Side-chain swaps in a minibinder against a Zavarzinia IclR-type protein

The binder covers a patch of the target where helices, loops and strands meet, and where arginine and lysine supply much of the exposed surface. The target is an HTH iclR-type domain-containing protein from Zavarzinia, and the sequence used may be just one domain of it. All structures and binding outcomes here are computer predictions, not measurements.

Target sequence: MVTRSEEMDNSRLFTIHFLRFFLRASRQMTEAFDGDMEMAIIAQAVAISTVEALLRENNFKEEFRSLDAIVGTERQRGCNALSISQATGLPRETVRRKMLRLVEMDILIRRGKGDFIIRPGVVQGPIYRALYQDIAVMAARMFGDCLDDGIFNLVGKTST

Starting binder, 80 residues: MTPSERAIDLALAEIEDAEDMTKEERRENLEQTGREIVEILGPELGSRFFAAFVEYLKENPNVEVEVARAELEEIMRELQ

In silico complex, binder last:
Amino acid sequence: MVTRSEEMDNSRLFTIHFLRFFLRASRQMTEAFDGDMEMAIIAQAVAISTVEALLRENNFKEEFRSLDAIVGTERQRGCNALSISQATGLPRETVRRKMLRLVEMDILIRRGKGDFIIRPGVVQGPIYRALYQDIAVMAARMFGDCLDDGIFNLVGKTST
Amino acid sequence: MTPSERAIDLALAEIEDAEDMTKEERRENLEQTGREIVEILGPELGSRFFAAFVEYLKENPNVEVEVARAELEEIMRELQ
């Protein structure tokens, strides 16, 4: 288990490591959506929202550990512009407009009034697959830096 | 995007998002939508458009979004 060290105040060092990670990841997300950061944020909010109930199932990790595992339409909970606006802090009319644009781009499917899902297979395509592979590398570096600086500690590890 | 276009998109979002809401959720969300419309259009035009929108919803409880867009555009035109 990873815990925050209480031995000293590392708040500036942590902030630097986190901001380096966040800014680099944000740039890649923005580039993946043609420079539109709002569309990038909305698409990712929809992706998480549509599997929210599935995340609580006991077999989720066995079935969907890998990004290669497709979450079909029947396994997704539809979302609407209100819920995504609340999750992102973006104005609801902006979210509505950009969700409809994401449908035009074949990233989302509109199943009905106020019922949007991620198109099955889009996560395995070049936009999402490459993006999240790169983000995983960046996150591993951030956590490694935090461990190296004593900002984070591994719980249950004996001192040897 | 113009303020009128933003306000109409917000009204359409309200119609679409209300599909699965309880009665209490609809009332609370509609009140918030009214505040947002006033922020977009200002206190005079915003209050008039929101009042007309509320009346429109009362008269058209199951309206299709495509029909609603055209009618809300006409309402906005008449208020300006």
């Amino acid at each position: 288990m990873v815990t925050r060290s209480e031995e000293m105040d590392n708040s500036r060092l942590f902030t630097i490591h986190f901001l380096r990670f966040f800014l680099r990841a944000s740039r890649q997300m923005t580039e993946a959506f043609d420079g539109d950061m709002e569309m990038a944020i909305i698409a990712q909010a929809v992706a998480i929202s549509t599997v929210e109930a599935l995340l609580r199932e006991n077999n989720f990790k066995e079935e969907f550990r890998s990004l290669d595992a497709i979450v079909g339409t029947e396994r997704q909970r539809g979302c609407n512009a209100l819920s995504i606006s609340q999750a992102t802090g973006l104005p609801r009319e902006t979210v509505r407009r950009k969700m409809l644009r994401l449908v035009e781009m074949d990233i989302l499917i509109r199943r009905g009034k106020g019922d949007f899902i991620i198109r099955p297979g889009v996560v395995q395509g070049p936009i999402y697959r490459a993006l999240y592979q790169d983000i995983a590398v960046m996150a591993a570096r951030m956590f490694g830096d935090c461990l190296d600086d004593g900002i984070f500690n591994l719980v249950g590890k004996t001192s040897t | 995007m113009t303020p009128s276009e933003r306000a109409i998109d917000l009204a359409l979002a309200e119609i679409e998002d209300a599909e699965d809401m309880t009665k209490e959720e609809r009332r609370e969300n509609l009140e918030q939508t009214g505040r947002e419309i006033v922020e977009i259009l200002g206190p005079e035009l915003g209050s008039r458009f929101f009042a007309a929108f509320v009346e429109y919803l009362k008269e058209n409880p199951n309206v299709e979004v495509e029909v609603a867009r055209a009618e809300l555009e006409e309402i906005m035109r008449e208020l300006q």

On the target, R92, E93, R96 and R97 lie along a helix, with N80, A81 and L82 to one side and R110 and K113 to the other. The starting binder lays its first helix across this patch, and its second and fourth helices add a few contacts. Each step makes one or more swaps in the best design so far and is compared with that design.

1. Once D17T is made, the binder is predicted to grip the target far more loosely than the starting design does. Binder D17, in the first helix, rests against target N80 and L82, hydrogen bonds to the backbone of A81 and L82, and forms a salt bridge with R92. With threonine there, no reliable binding arrangement emerges. A carboxylate can accept backbone hydrogen bonds while pairing with an arginine, and a neutral, branched threonine probably cannot do both jobs. D17 stays.

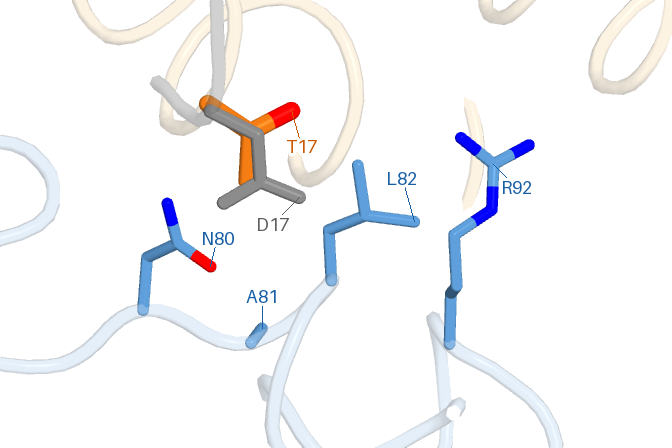
D17T beside target N80, A81, L82 and R92, with the old side chain in gray, the new one in orange and target residues in blue. Only one of the repeated predictions is pictured each time, with dashes for its possible hydrogen bonds; a bond that most other predictions lack is treated as absent in the text.

2. For L10H and M21V together, the predicted effect on binding is strongly unfavorable. Binder L10, in the first helix, lies against target R92, while M21, in the following loop, only grazes target L82. The variant cannot be placed on the target with any certainty. Leucine offers a greasy surface to the carbon stem of arginine, which a polar ring may match poorly, but the two swaps cannot be judged separately. Neither is kept.

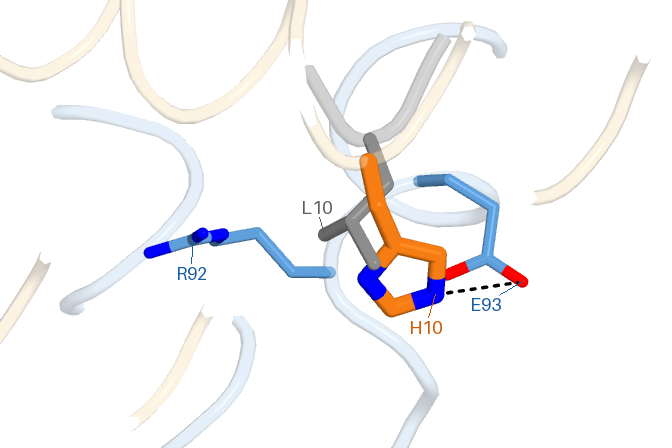
L10H near target R92 and E93.

3. Computationally, the binder carrying L10Y binds much less favorably than the best design so far. The leucine contact with target R92 gives way to an uncertain complex, this time from a single swap. Tyrosine can stack against arginine in other settings, but here its long, rigid side chain may not fit the space that leucine fills. L10 is retained.

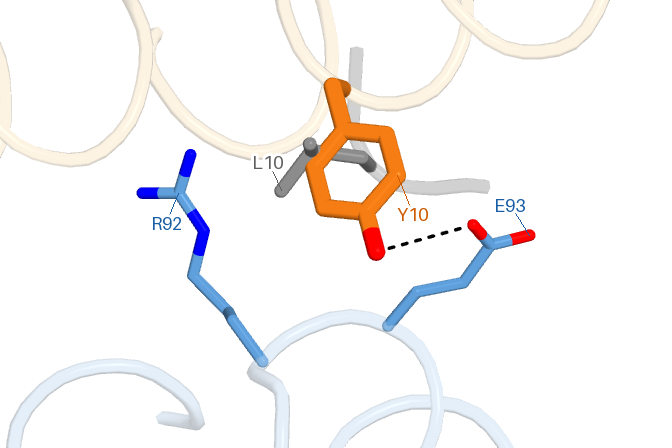
L10Y with target R92 and E93 alongside.

4. With L12D and D17T in place, the binder is expected to hold the target far more loosely than the best design so far. Binder L12, in the first helix, leans on target R96, and D17 engages target N80, A81, L82 and R92. No dependable arrangement replaces these contacts. Since D17T alone does comparable damage in step 1, this shows only that an extra acid near R96 does not rescue it. Both swaps are dropped.

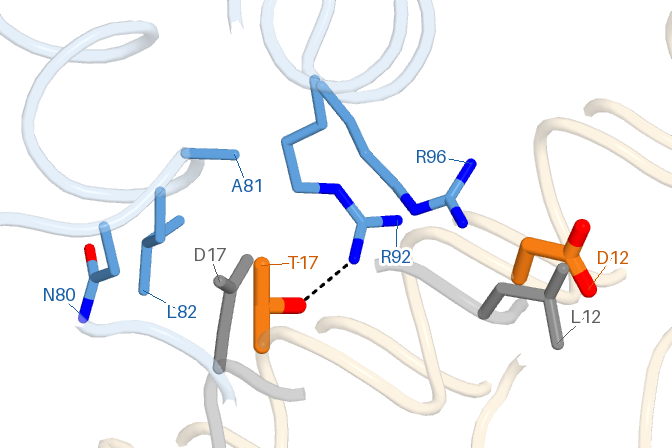
D17T and L12D among target N80, A81, L82, R92 and R96.

5. The combined effect of N29D and R69H on modelled binding is favorable. In the binder's second helix, the hydrogen bond from N29 to target R92 becomes a salt bridge from D29. In the fourth helix, R69 sits close to the like charge of target R96, whereas H69 makes no lasting contact. Elsewhere, binder D17 settles against target R92 and binder E19 against target K113, while binder E14 loses its salt bridge to R92. Adding a negative charge and removing a positive one both plausibly suit this basic surface, though neither swap can claim the gain alone. Both are carried forward.

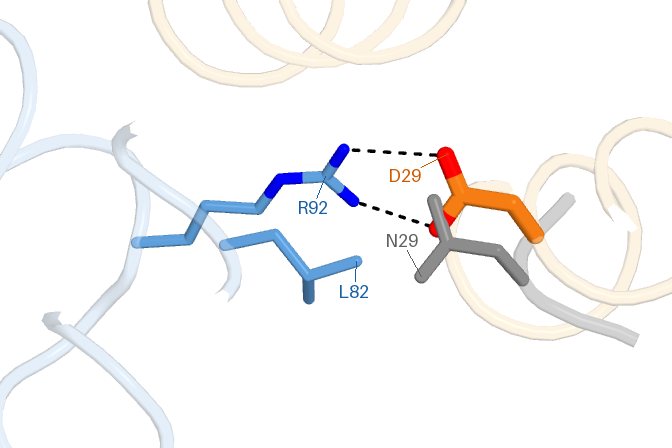
N29D next to target L82 and R92.

6. In the calculation, the binder carrying M1P and T33V binds more favorably than the best design so far. At the binder's N-terminus, proline rests against target R97 as methionine does. In the second helix, T33 by now only brushes target R92, and valine does the same. The one new contact is binder R6 lying against target E93, its salt-bridge partner from the start. Proline may steady the approach to the first helix, and valine may suit the second a little better, but the contacts explain little and do not divide the credit. Both swaps are kept.

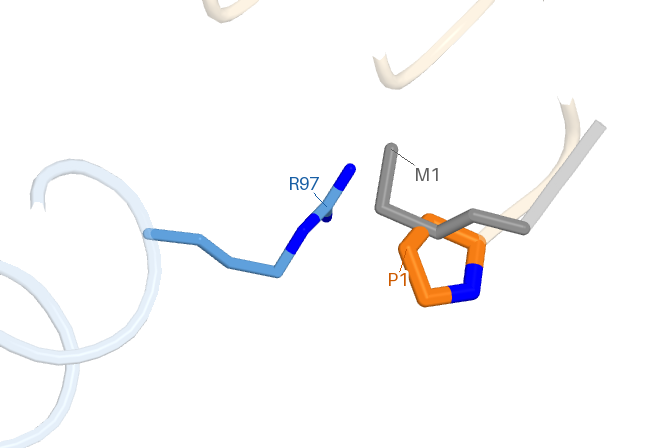
M1P against target R97.

7. Once E5D and D17P are made, the predicted grip is far looser than that of the best design so far. Binder E5, in the first helix, has no persistent target contact, whereas D17 ties together target R92 and the backbone of A81 and L82. The variant finds no trustworthy placement. Proline removes the carboxylate and can distort a helix, so it is the likelier cause, in line with step 1, although E5D is not tested alone. The pair is discarded.

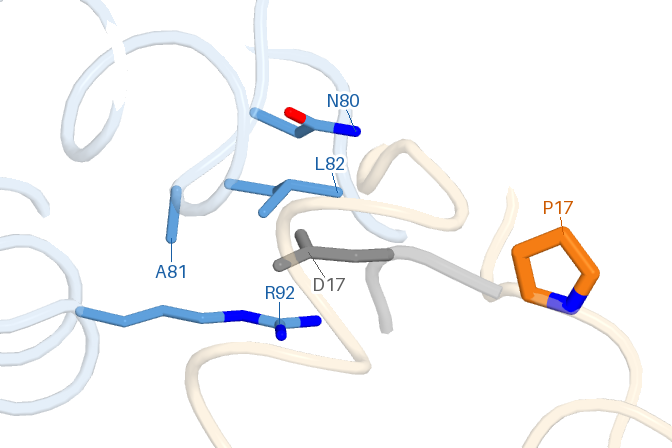
D17P laid onto the earlier design's pose, with target N80, A81, L82 and R92.

8. For N62D with A70P, the computed effect on binding is essentially null. Binder position 62 is in a loop and position 70 is in the fourth helix, and neither keeps a contact with the target before or after. Even a helical proline appears tolerated at this spot, though that says little about the stability of the binder itself. The best design so far is unchanged.

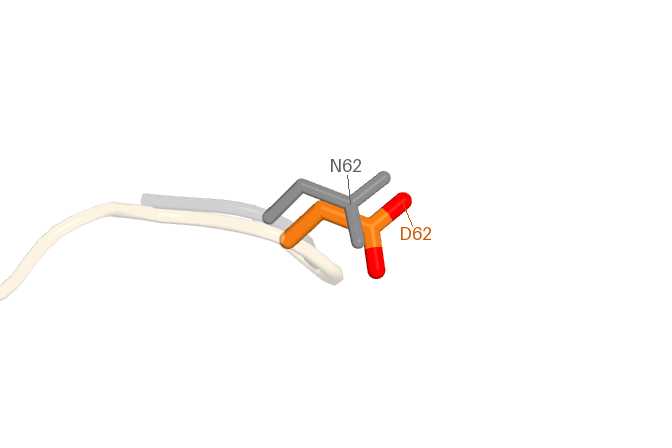
N62D, shown from the pair of swaps, with no target residue close enough to draw.

9. Computationally, the binder carrying N62D alone binds comparably to the best design so far. Neither asparagine nor aspartate in this loop engages the target. Extra negative charge seems to bring little when it has no partner within reach. The swap is not adopted.

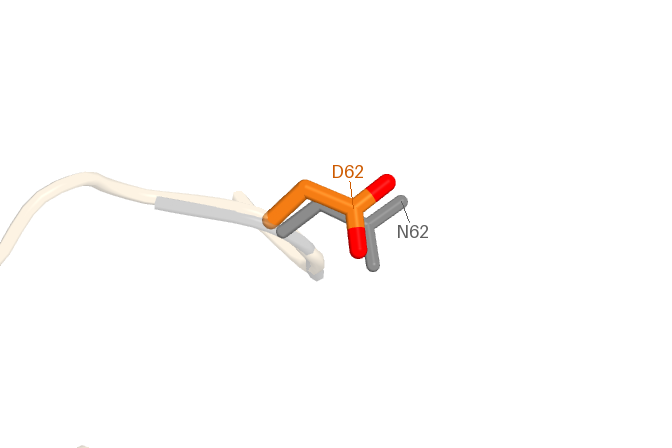
N62D as a single swap, again with no target residue near enough to draw.

10. Once D29W is made, the binder is predicted to grip far more loosely than the best design so far. Binder D29 forms a salt bridge with target R92, and with tryptophan the complex becomes ill defined. Lost charge may not be the whole reason, since the starting design manages with a neutral asparagine. The large ring probably also crowds the space around R92. D29 stays.

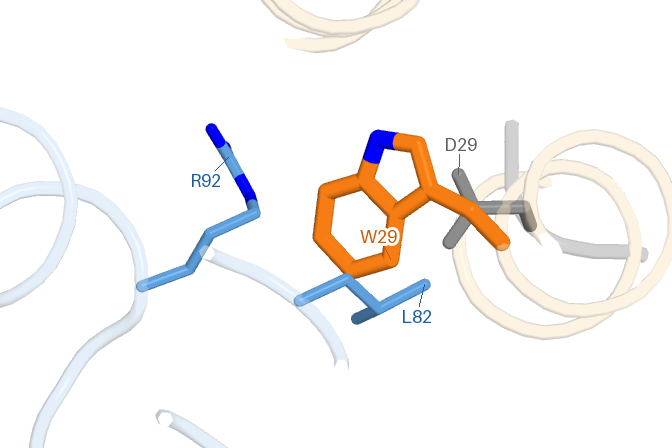
D29W beside target L82 and R92.

11. The predicted effect of A13F plus E73L on binding is strongly unfavorable. Binder A13 sits in the middle of the first helix against target R96, while E73, in the fourth helix, has no regular target partner. The variant lacks a credible bound arrangement. Alanine lets a helix approach closely, and phenylalanine could wedge the surfaces apart, but a contribution from E73L cannot be excluded. Neither is kept.

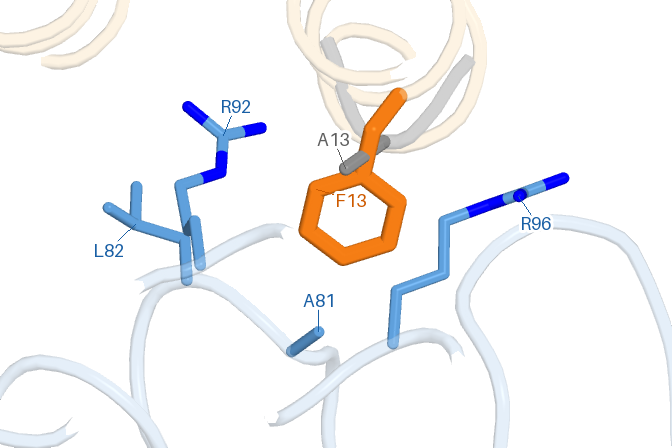
A13F amid target A81, L82, R92 and R96.

12. In the model, the binder carrying E16A and E66M binds much less favorably than the best design so far. Binder E16, in the first helix, forms salt bridges with target R96 and R110 and lies along K113. Binder E66, in the fourth helix, only just reaches R110. With both acids gone, no clear placement remains. Alanine has neither the length nor the charge to link two arginines, so E16A is the stronger suspect, though it is not isolated. Both glutamates stay.

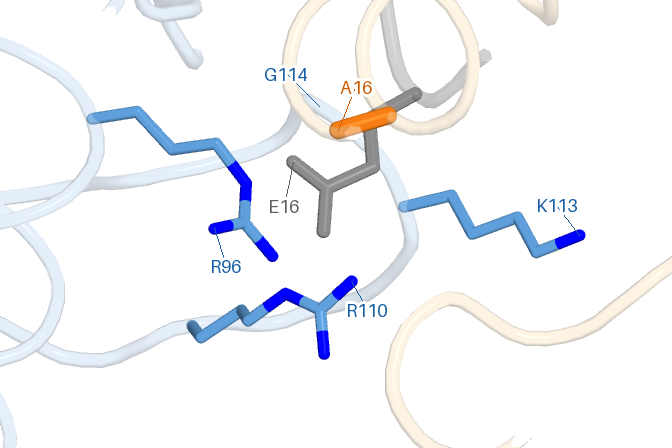
E16A facing target R96, R110, K113 and G114.

13. With E5D and V65M made, the expected grip on the target is far looser than that of the best design so far. Binder E5 makes no steady contact, and V65, in the fourth helix, rests against target K113. The variant's position on the target is unresolved. The longer methionine might crowd K113, or aspartate, a poorer helix former than glutamate, might weaken the first helix. The contacts do not decide between these, and both swaps are dropped.

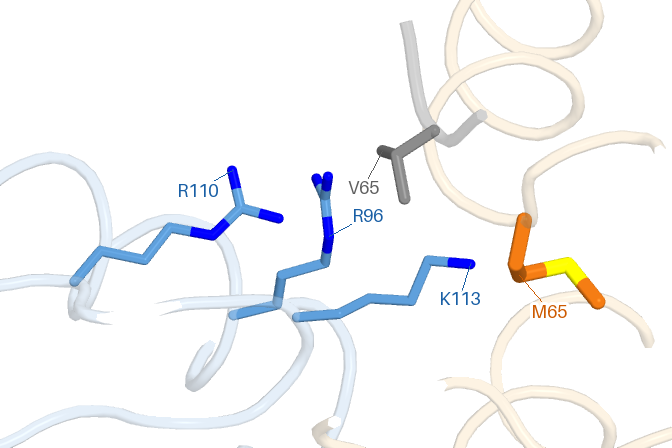
V65M laid onto the earlier design's pose, with target R96, R110 and K113.

14. For L10I, the computed effect on binding is strongly unfavorable. The contact of binder L10 with target R92 again gives way to an uncertain complex, although isoleucine matches leucine in size and greasiness. It branches closer to the backbone, however, and is less at home in a helix. Taken with the histidine and tyrosine variants, this suggests that the position depends on leucine's particular shape. L10 stays.

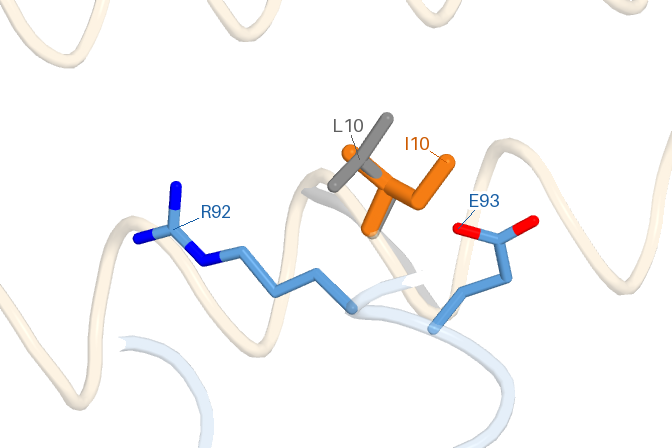
L10I laid onto the earlier design's pose, near target R92 and E93.

15. Computationally, the binder carrying A18S binds more favorably than the best design so far. Binder A18, late in the first helix, has no lasting target contact, and serine only skims target K113. The larger change is at binder E16, which now hydrogen bonds to the backbone of target G114 and nestles against G114 and F116. Binder D9 gives up its salt bridge with target R96. The benefit therefore looks indirect, perhaps a small shift of the helix that seats E16 more deeply. S18 is carried forward.

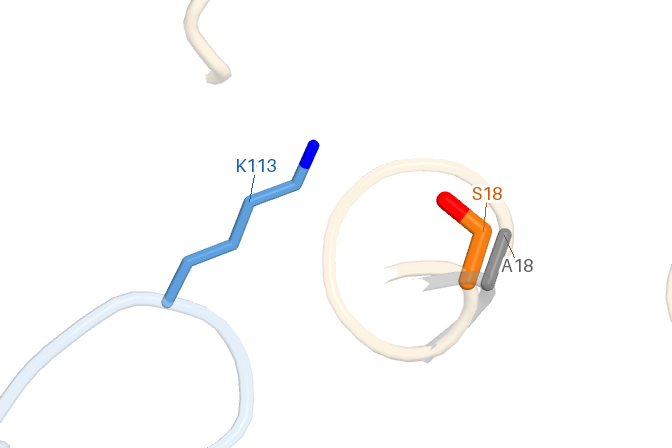
A18S near target K113.

16. Once P1M and D29N are made, the binder is predicted to grip far more loosely than the best design so far. These swaps restore two starting residues, replacing the proline against target R97 and the aspartate paired with target R92. No reliable complex results. The lost salt bridge is a plausible cause, but the swaps are not separated, and because the starting design docks with both M1 and N29, the contacts do not explain so large a drop. P1 and D29 stay.

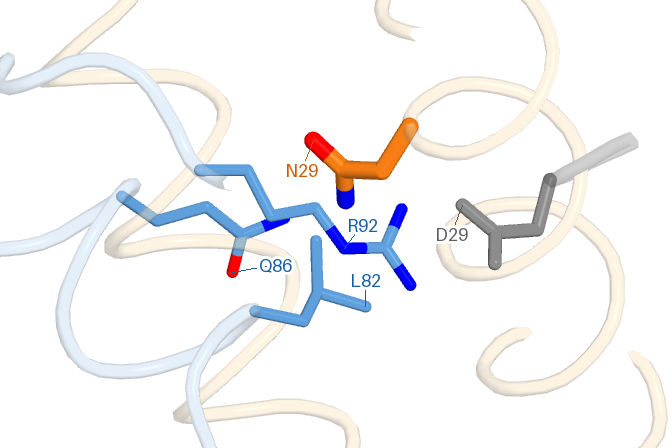
D29N laid onto the earlier design's pose, with target L82, Q86 and R92.

17. The modelled effect of L12Y on binding is strongly unfavorable. Tyrosine at binder position 12 still lies against target R96, as leucine does. However, binder E16 loses its contact with target F116, and binder E19 its salt bridge with target K113. The bulkier ring may nudge the first helix out of place, so that keeping the local contact costs others farther along. L12 is retained.

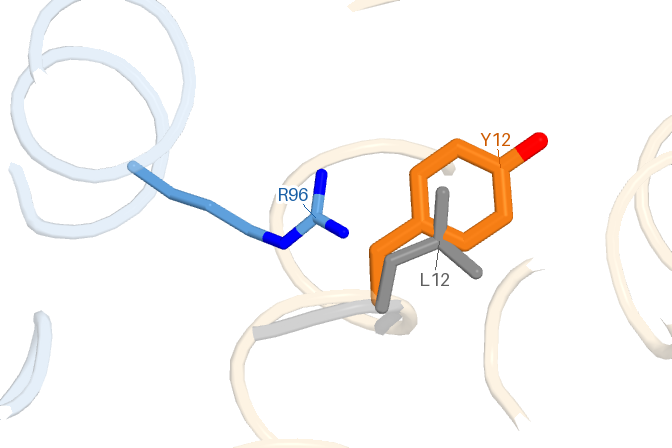
L12Y against target R96.

18. In the calculation, the binder carrying E14T binds less favorably than the best design so far. Binder E14, in the first helix, only grazes target R92, and so does threonine. Binder D9 regains its salt bridge with target R96, but E16 no longer rests on target F116, nor E19 on target K113. Losing a negative charge near R92, or placing a branched residue in the helix, may shift how the binder sits. E14 stays.

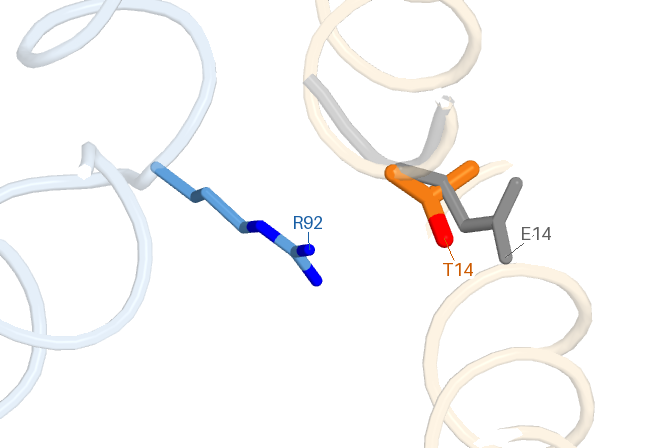
E14T beside target R92.

The best design overall comes from step 15 and carries M1P, A18S, N29D, T33V and R69H. It is predicted to bind far better than the starting design, with a confidently modelled interface.

Final binder: PTPSERAIDLALAEIEDSEDMTKEERREDLEQVGREIVEILGPELGSRFFAAFVEYLKENPNVEVEVAHAELEEIMRELQ

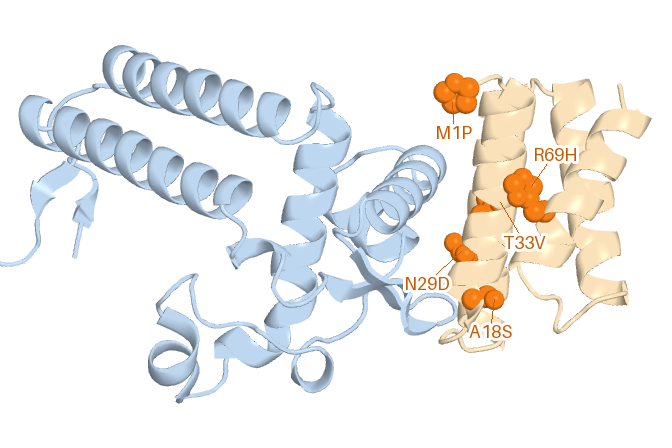
The final complex, with the target in pale blue, the binder in pale orange and the side chains that differ from the start as orange spheres.

Against this target, the predictions favor a helix that presents well-placed acids to the basic patch. Binder D17 pairs with target R92 and bonds to the backbone of A81 and L82, while D29 meets R92 from the second helix. Binder E16 links target R96 and R110 and reaches G114 and F116, and E19 pairs with target K113. Near the N-terminus, binder D9 pairs with target R97, P1 rests against that same arginine, and R6 pairs with target E93.

Between these charges, the predictions favor close-fitting nonpolar side chains against target R92 and R96: leucine at binder positions 10 and 12 and, less certainly, alanine at 13. They also favor serine at 18 and glutamate at 14, although both barely reach the target. V33 and H69 belong to favorable pairs of swaps, and their separate worth is unknown. The changes to avoid are aromatic rings at 10, 12 and 29 and probably 13, even isoleucine at 10, and loss of the acid at 17 or, probably, at 16. Added negative charge away from the interface, as at 62, brings no predicted gain.